# Substitutions in a minibinder against a Nautiliaceae cofactor biosynthesis domain

The target is a dinitrogenase iron-molybdenum cofactor biosynthesis domain-containing protein from Nautiliaceae, modelled with this sequence: MRVVIPTNTPDGLMAKRGAHFGKAPFYVIVDIENGEIKDVSFTENPGHSGGACGSAVMNIKNLGADALIVSGIGPNPLMGFKQEGIKVYFDDSATVEESVKKLIDGKLQELDVNHACSHHKY

The starting design is a 65-residue minibinder: NYRPIDRRQMRRIVRQVYRETGGRDALRIYREAIARYRRANAGAERPVAPAALNQLFWGLLRRLR

The site on the target comprises a loop from P10 to M14, strand residues E36 to V40 and F42, and the helical residues E97 and K101. The binder meets it mainly through its second and third helices. All structures and effects on binding come from a prediction model, so they are presumably reasonable estimates, but none is measured. Each variant is made from and compared with the reference, the best design so far.

## A51T and N54I

In the binder's third helix, A51 rests on target P10 and forms a backbone hydrogen bond to D11. N54 lies against target D11 and G12 and hydrogen-bonds to the L13 backbone. With threonine and isoleucine in their places, computed binding drops sharply, and the binder has no reliable placement. Both β-branched side chains may crowd the loop, and isoleucine offers no polar group.

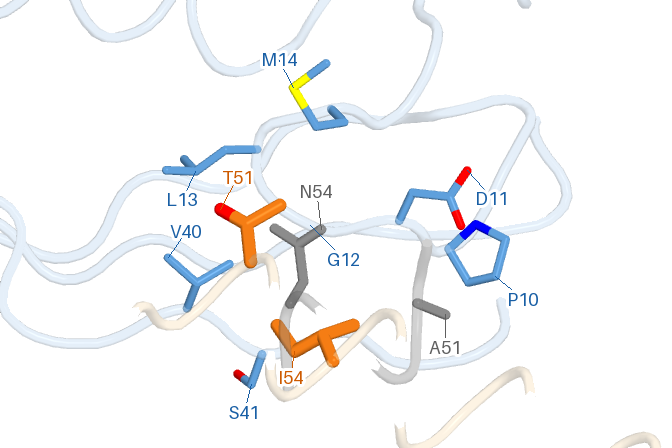
N54I and A51T beside target P10 to M14, with old side chains in gray, new ones in orange and target residues in blue. Here and below, any dashes link polar atoms that lie close in one sampled model; some don't hold up in repeat predictions, and the text doesn't count them.

## D25K, A26M and W58V

Binder D25 grazes target E36, while A26 forms a backbone hydrogen bond to E36 and contacts I37. W58, in the third helix, spans target L13 and I37 to V40. The variant is far less likely to bind, by the model, and yields no dependable complex. Valine probably cannot cover the surface that tryptophan does, although the other substitutions may contribute.

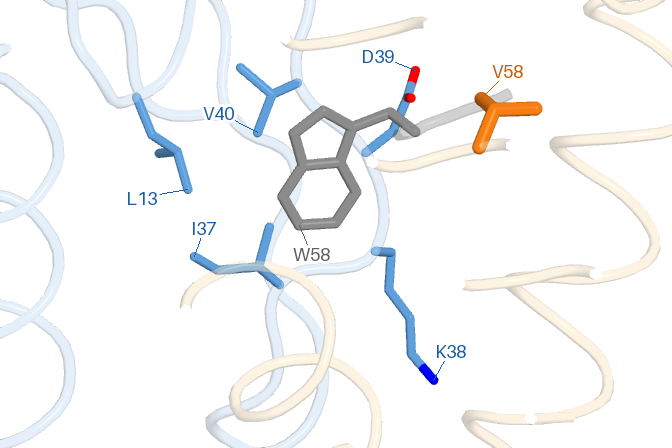
W58V overlaid on the reference pose, with target L13 and I37 to V40.

## I5L, D25N and L61Y

Neither I5 nor L61 of the binder has a lasting target contact, and D25 only brushes E36. Computed binding goes up, and this variant becomes the reference. N25 still brushes E36, and Y61 just reaches target K38. Binder R65 trades its salt bridge to E36 and hydrogen bond to I37 for packing against K38, while Y30 loses contact with M14. Removing a negative charge beside E36 may help, but no substitution can be credited alone.

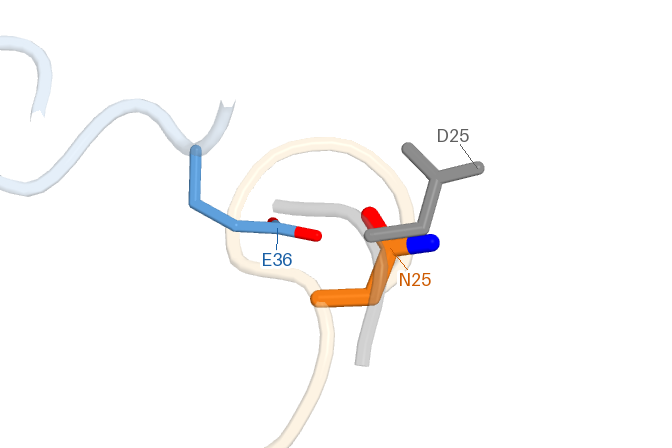
D25N beside target E36.

## A26M, L27P and A51G

In the binder's second helix, A26 now lightly touches target E36 and I37, and L27 skims L13 and E97. A51 retains its contacts with P10 and D11. The combination is computed to be strongly unfavorable, leaving the binding mode uncertain. Proline and glycine both tend to destabilize helices, which could unsettle both parts of the binding face.

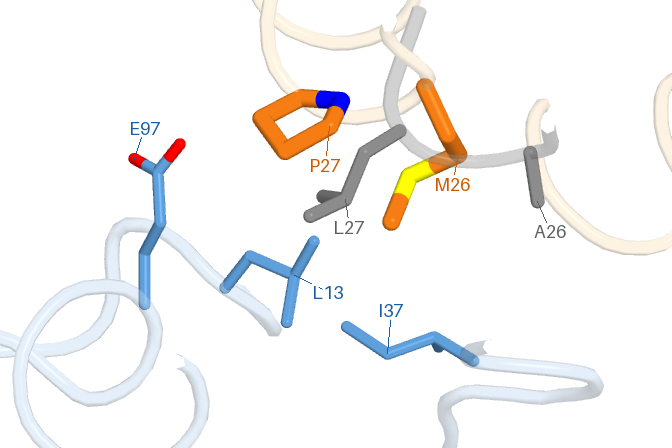
A26M and L27P near target L13, I37 and E97.

## I34W and R65W

Binder I34 sits against target M14. The terminal R65 lies along target K38, despite their like charges, and hydrogen-bonds to its backbone. Tryptophan at both positions sends computed binding far down, and no clear pose emerges. The rings may be too bulky, though which one matters is unresolved.

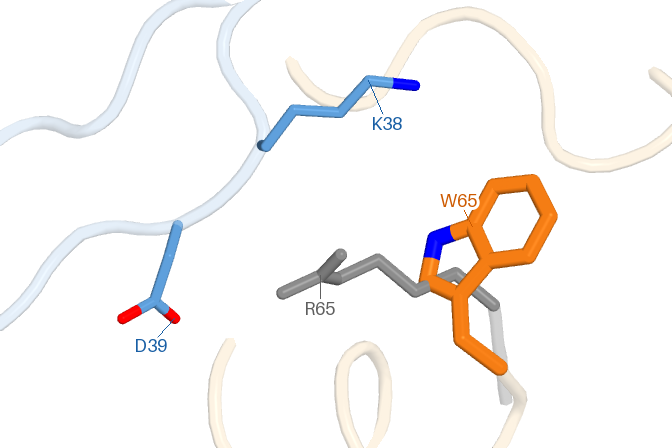
R65W beside target K38 and D39.

## Y30F

This substitution removes the hydroxyl from Y30, a second-helix residue that leans on target L13. By the model, the variant is less likely to bind. Yet F30 contacts both L13 and M14, binder N25 and A26 gain backbone hydrogen bonds to E36, and A26 settles against I37. The hydroxyl appears useful for a reason these contacts do not reveal.

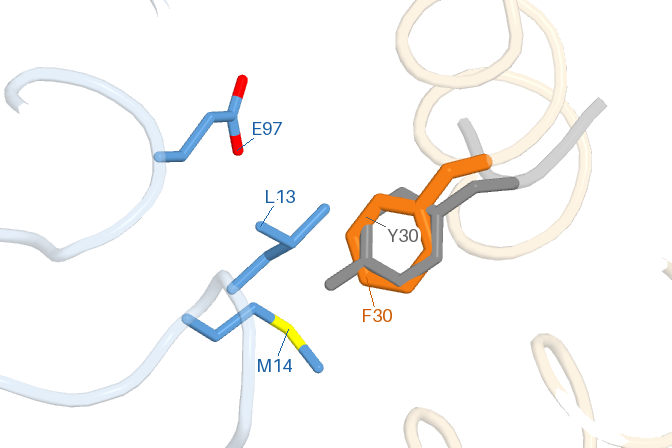
Y30F with target L13, M14 and E97.

## N54M

Binder N54 nestles against target D11 and G12, hydrogen-bonding to the backbones of D11 and L13. Methionine here is computed to be highly unfavorable, and the model cannot place the binder with confidence. The loop's backbone probably needs a short polar partner, whereas methionine is longer and nonpolar.

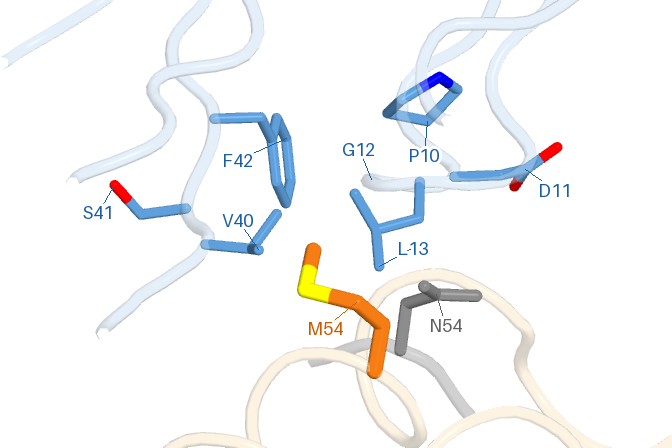
N54M among target P10 to L13 and V40 to F42.

## N54D

Aspartate keeps the shape of the asparagine bonded to the target loop but adds a negative charge. Computed binding rises greatly, and N54D is carried into the reference. D54 retains the packing against D11 and G12 and the hydrogen bond to the L13 backbone, though not the one to D11. Binder Q55 gains contact with target F42, while I34 loosens from M14. A carboxylate may accept a backbone NH hydrogen bond more strongly than an amide does, enough to outweigh the nearby charge of D11.

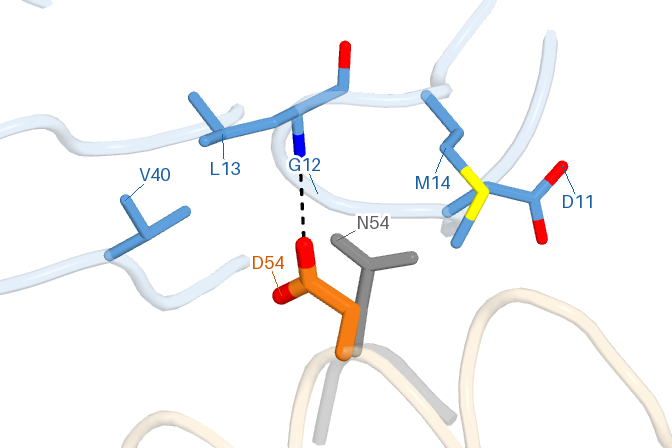
N54D with target D11 to M14 and V40.

## R65Q

In the new reference, binder R65 only grazes target K38. Replacing it with neutral glutamine leaves computed binding essentially unchanged, so the reference keeps arginine. Q65 makes the same faint contact, suggesting that charge repulsion at this terminus matters little.

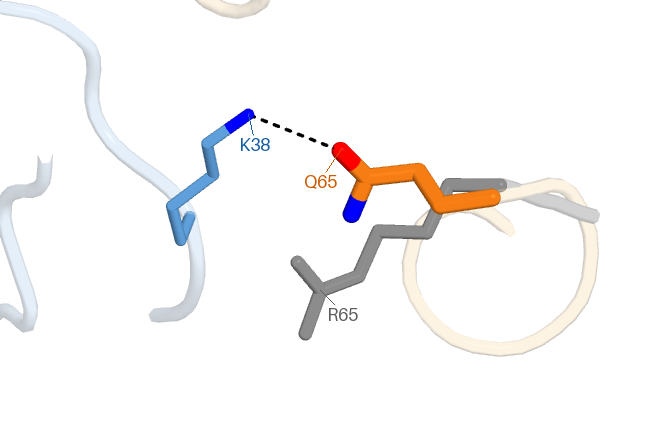
R65Q beside target K38.

## Y30I, I34M and D54R

Binder Y30 contacts target L13, I34 brushes M14, and D54 hydrogen-bonds to the L13 backbone. The model finds this variant much less likely to bind and gives it no trustworthy pose. Arginine's length and reversed charge plausibly disrupt the fit at the loop, but losing the ring at position 30 could also be costly.

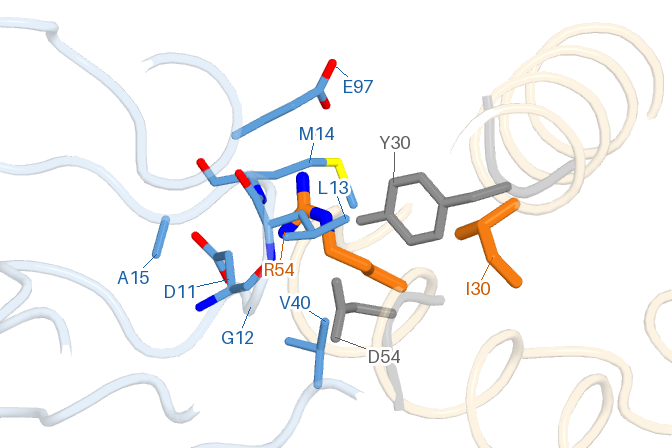
D54R and Y30I overlaid on the reference pose, with target D11 to A15, V40 and E97.

## R31K, D54E and W58F

Each substitution preserves its residue's chemical class. Binder R31 forms a salt bridge with target E97, D54 engages the loop, and W58 covers L13 and the strand. Computed binding falls steeply, with no well-defined complex. Size and geometry may matter as much as class, since glutamate is longer than aspartate and phenylalanine smaller than tryptophan.

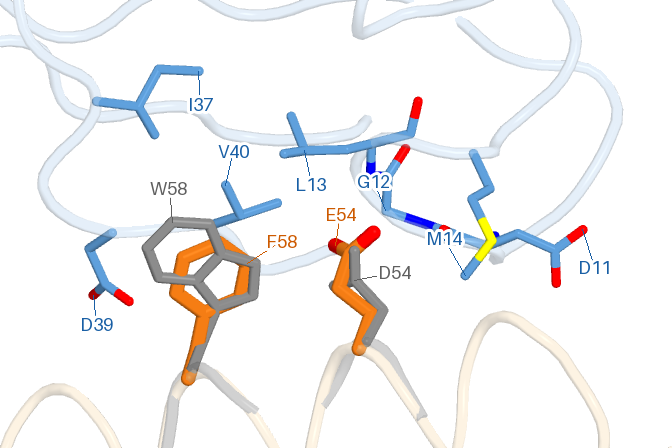
D54E and W58F overlaid on the reference pose, with target D11 to M14, I37, D39 and V40.

## Y30K, A51H and W58Y

Binder Y30 and W58 both touch target L13, and A51 sits against P10. Replacing all three is computed to be very unfavorable, and the binder's position becomes uncertain. The variant may lose hydrophobic cover over L13 while crowding P10, but these effects cannot be separated.

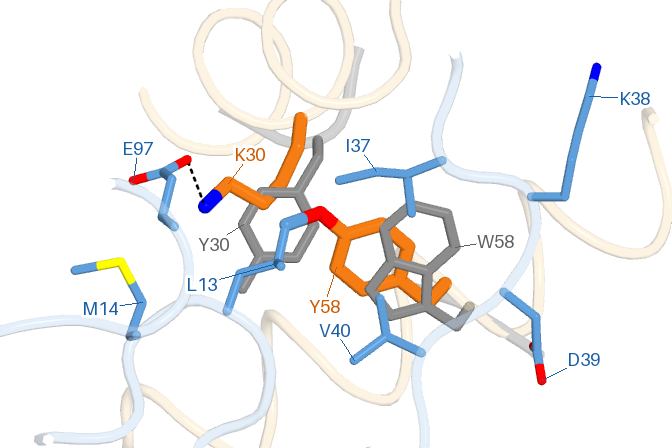
W58Y and Y30K with target L13, M14, I37 to V40 and E97.

## Y30K

Here lysine replaces the binder tyrosine resting on target L13, with no other change. The variant is far less likely to bind, by the model, and lacks a convincing pose. This substitution therefore suffices for a large loss. A flexible, charged side chain is presumably a poor partner for leucine, even with the target's acidic E97 nearby.

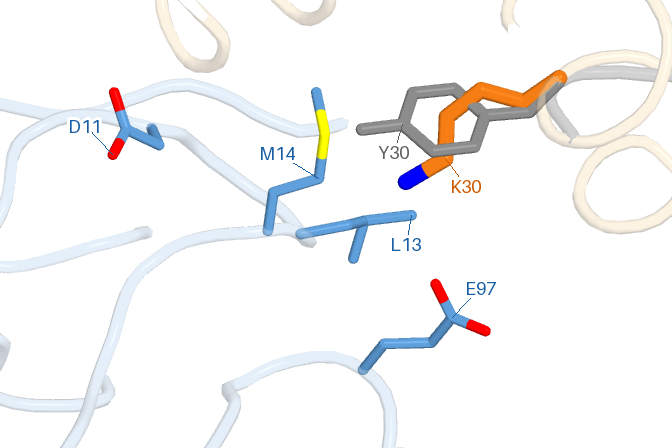
Y30K overlaid on the reference pose, with target D11, L13, M14 and E97.

## D54A

Alanine removes the carboxylate of binder D54, which lies against target D11 and G12 and bonds to the L13 backbone. Computed binding goes down sharply, and no reliable interface remains. Because alanine is small and suits helices, the likely cause is the missing polar interaction.

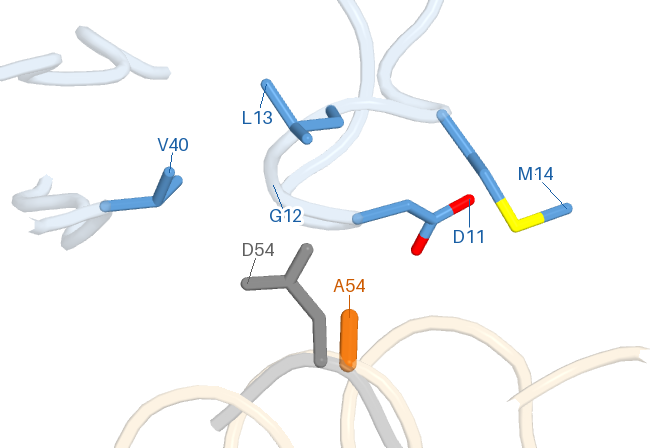
D54A with target D11 to M14 and V40.

## A26L and D54E

Both side chains grow: binder A26, which just reaches target I37, and D54, which fits against D11 to L13. The pair is computed to be strongly unfavorable, and the model settles on no clear arrangement. An extra methylene could push the carboxylate past its backbone partner, although leucine may also crowd the strand.

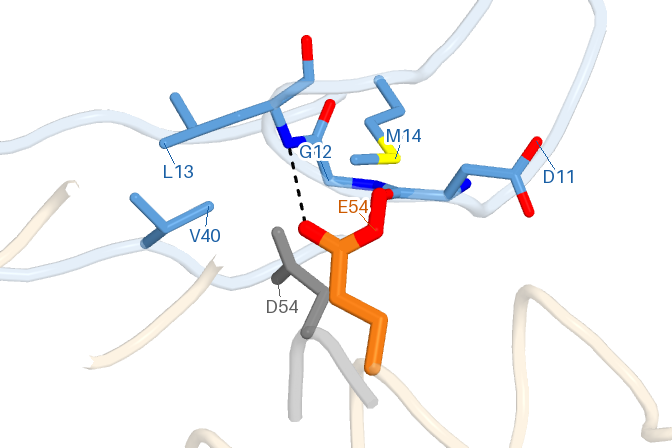
D54E with target D11 to M14 and V40.

## A26R and R38Q

Binder A26 and R38, both in the second helix, make only glancing contacts with target I37 and M14, respectively. Computed binding drops a long way, leaving no dependable pose. Arginine may not fit where alanine approaches the strand, though a role for R38 cannot be excluded.

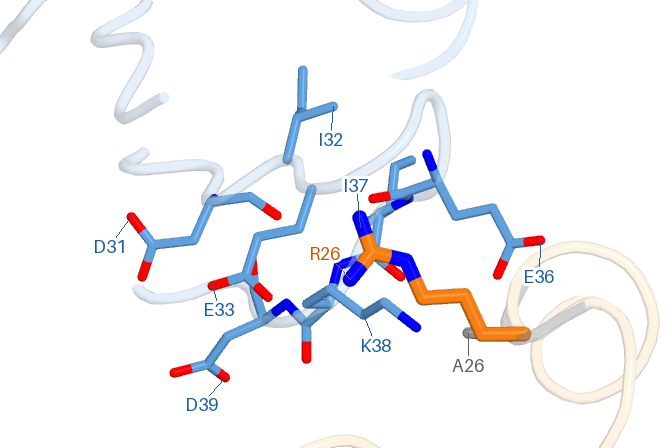
A26R overlaid on the reference pose, with target D31 to E33 and E36 to D39.

## A26S and L60T

Binder A26 lightly touches target I37, while L60, in the third helix, has no persistent target contact. This variant is more likely to bind, by the model, and becomes the reference. S26 hydrogen-bonds to the I37 backbone, binder N25 gains a backbone hydrogen bond to E36, and Y61 now rests firmly on K38. T60 remains outside the interface. Serine plausibly supplies a polar partner for the strand with little added bulk, but its effect is not isolated from L60T.

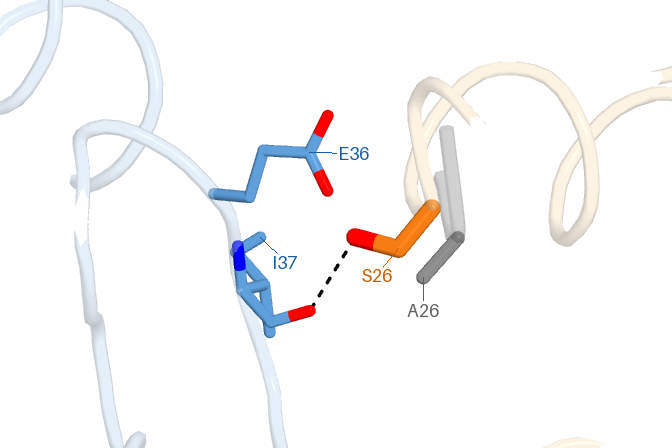
A26S beside target E36 and I37.

## N25H, Y30T and W58V

Binder N25 forms a backbone hydrogen bond to target E36, Y30 contacts L13, and W58 stretches across L13 and I37 to V40. The three substitutions lower computed binding greatly, and the binder cannot be placed reliably. Exchanging two aromatic side chains for short, branched ones probably strips away much of the central packing.

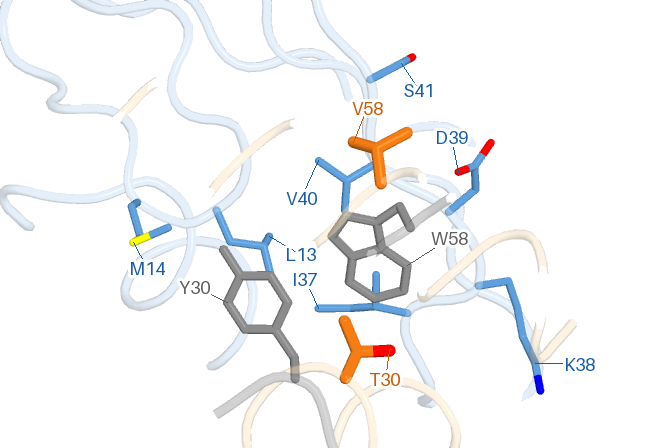
W58V and Y30T overlaid on the reference pose, with target L13, M14 and I37 to S41.

## The final design and what the target favors

The best design carries I5L, D25N, A26S, N54D, L60T and L61Y. By the model, it is far more likely to bind than the starting design, and its interface is predicted with confidence.

Its sequence is: NYRPLDRRQMRRIVRQVYRETGGRNSLRIYREAIARYRRANAGAERPVAPAALDQLFWGTYRRLR

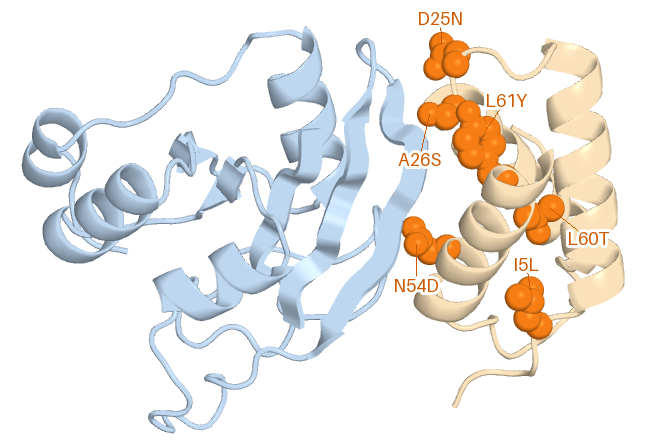
The final complex, with the target in pale blue, the binder in pale orange and side chains that differ from the start as orange spheres.

The predictions favor a short hydrogen-bond acceptor at binder position 54, facing the backbone of target L13. Aspartate does much better than asparagine, while alanine and methionine each do much worse. Position 30 favors an aromatic ring against L13, with tyrosine ahead of phenylalanine and far ahead of lysine. W58 links the target's loop and strand, and every variant replacing it fares poorly, although each also carries other substitutions.

Around this center, the predictions favor small residues where the binder's helices approach the target: serine at 26, bonded to the I37 backbone, and alanine at 51, against P10. Both preferences rest on combined substitutions. The best design also has a neutral N25 beside target E36, Q55 on F42, Y61 on K38, and salt bridges from R31 to E97 and R62 to D39, while position 65 tolerates arginine or glutamine. The computed results argue against a long or nonpolar residue at 54 and against losing the ring at 30. More tentatively, they argue against shrinking W58, adding bulk at 26 or 51, and placing helix-breaking residues in the binding face.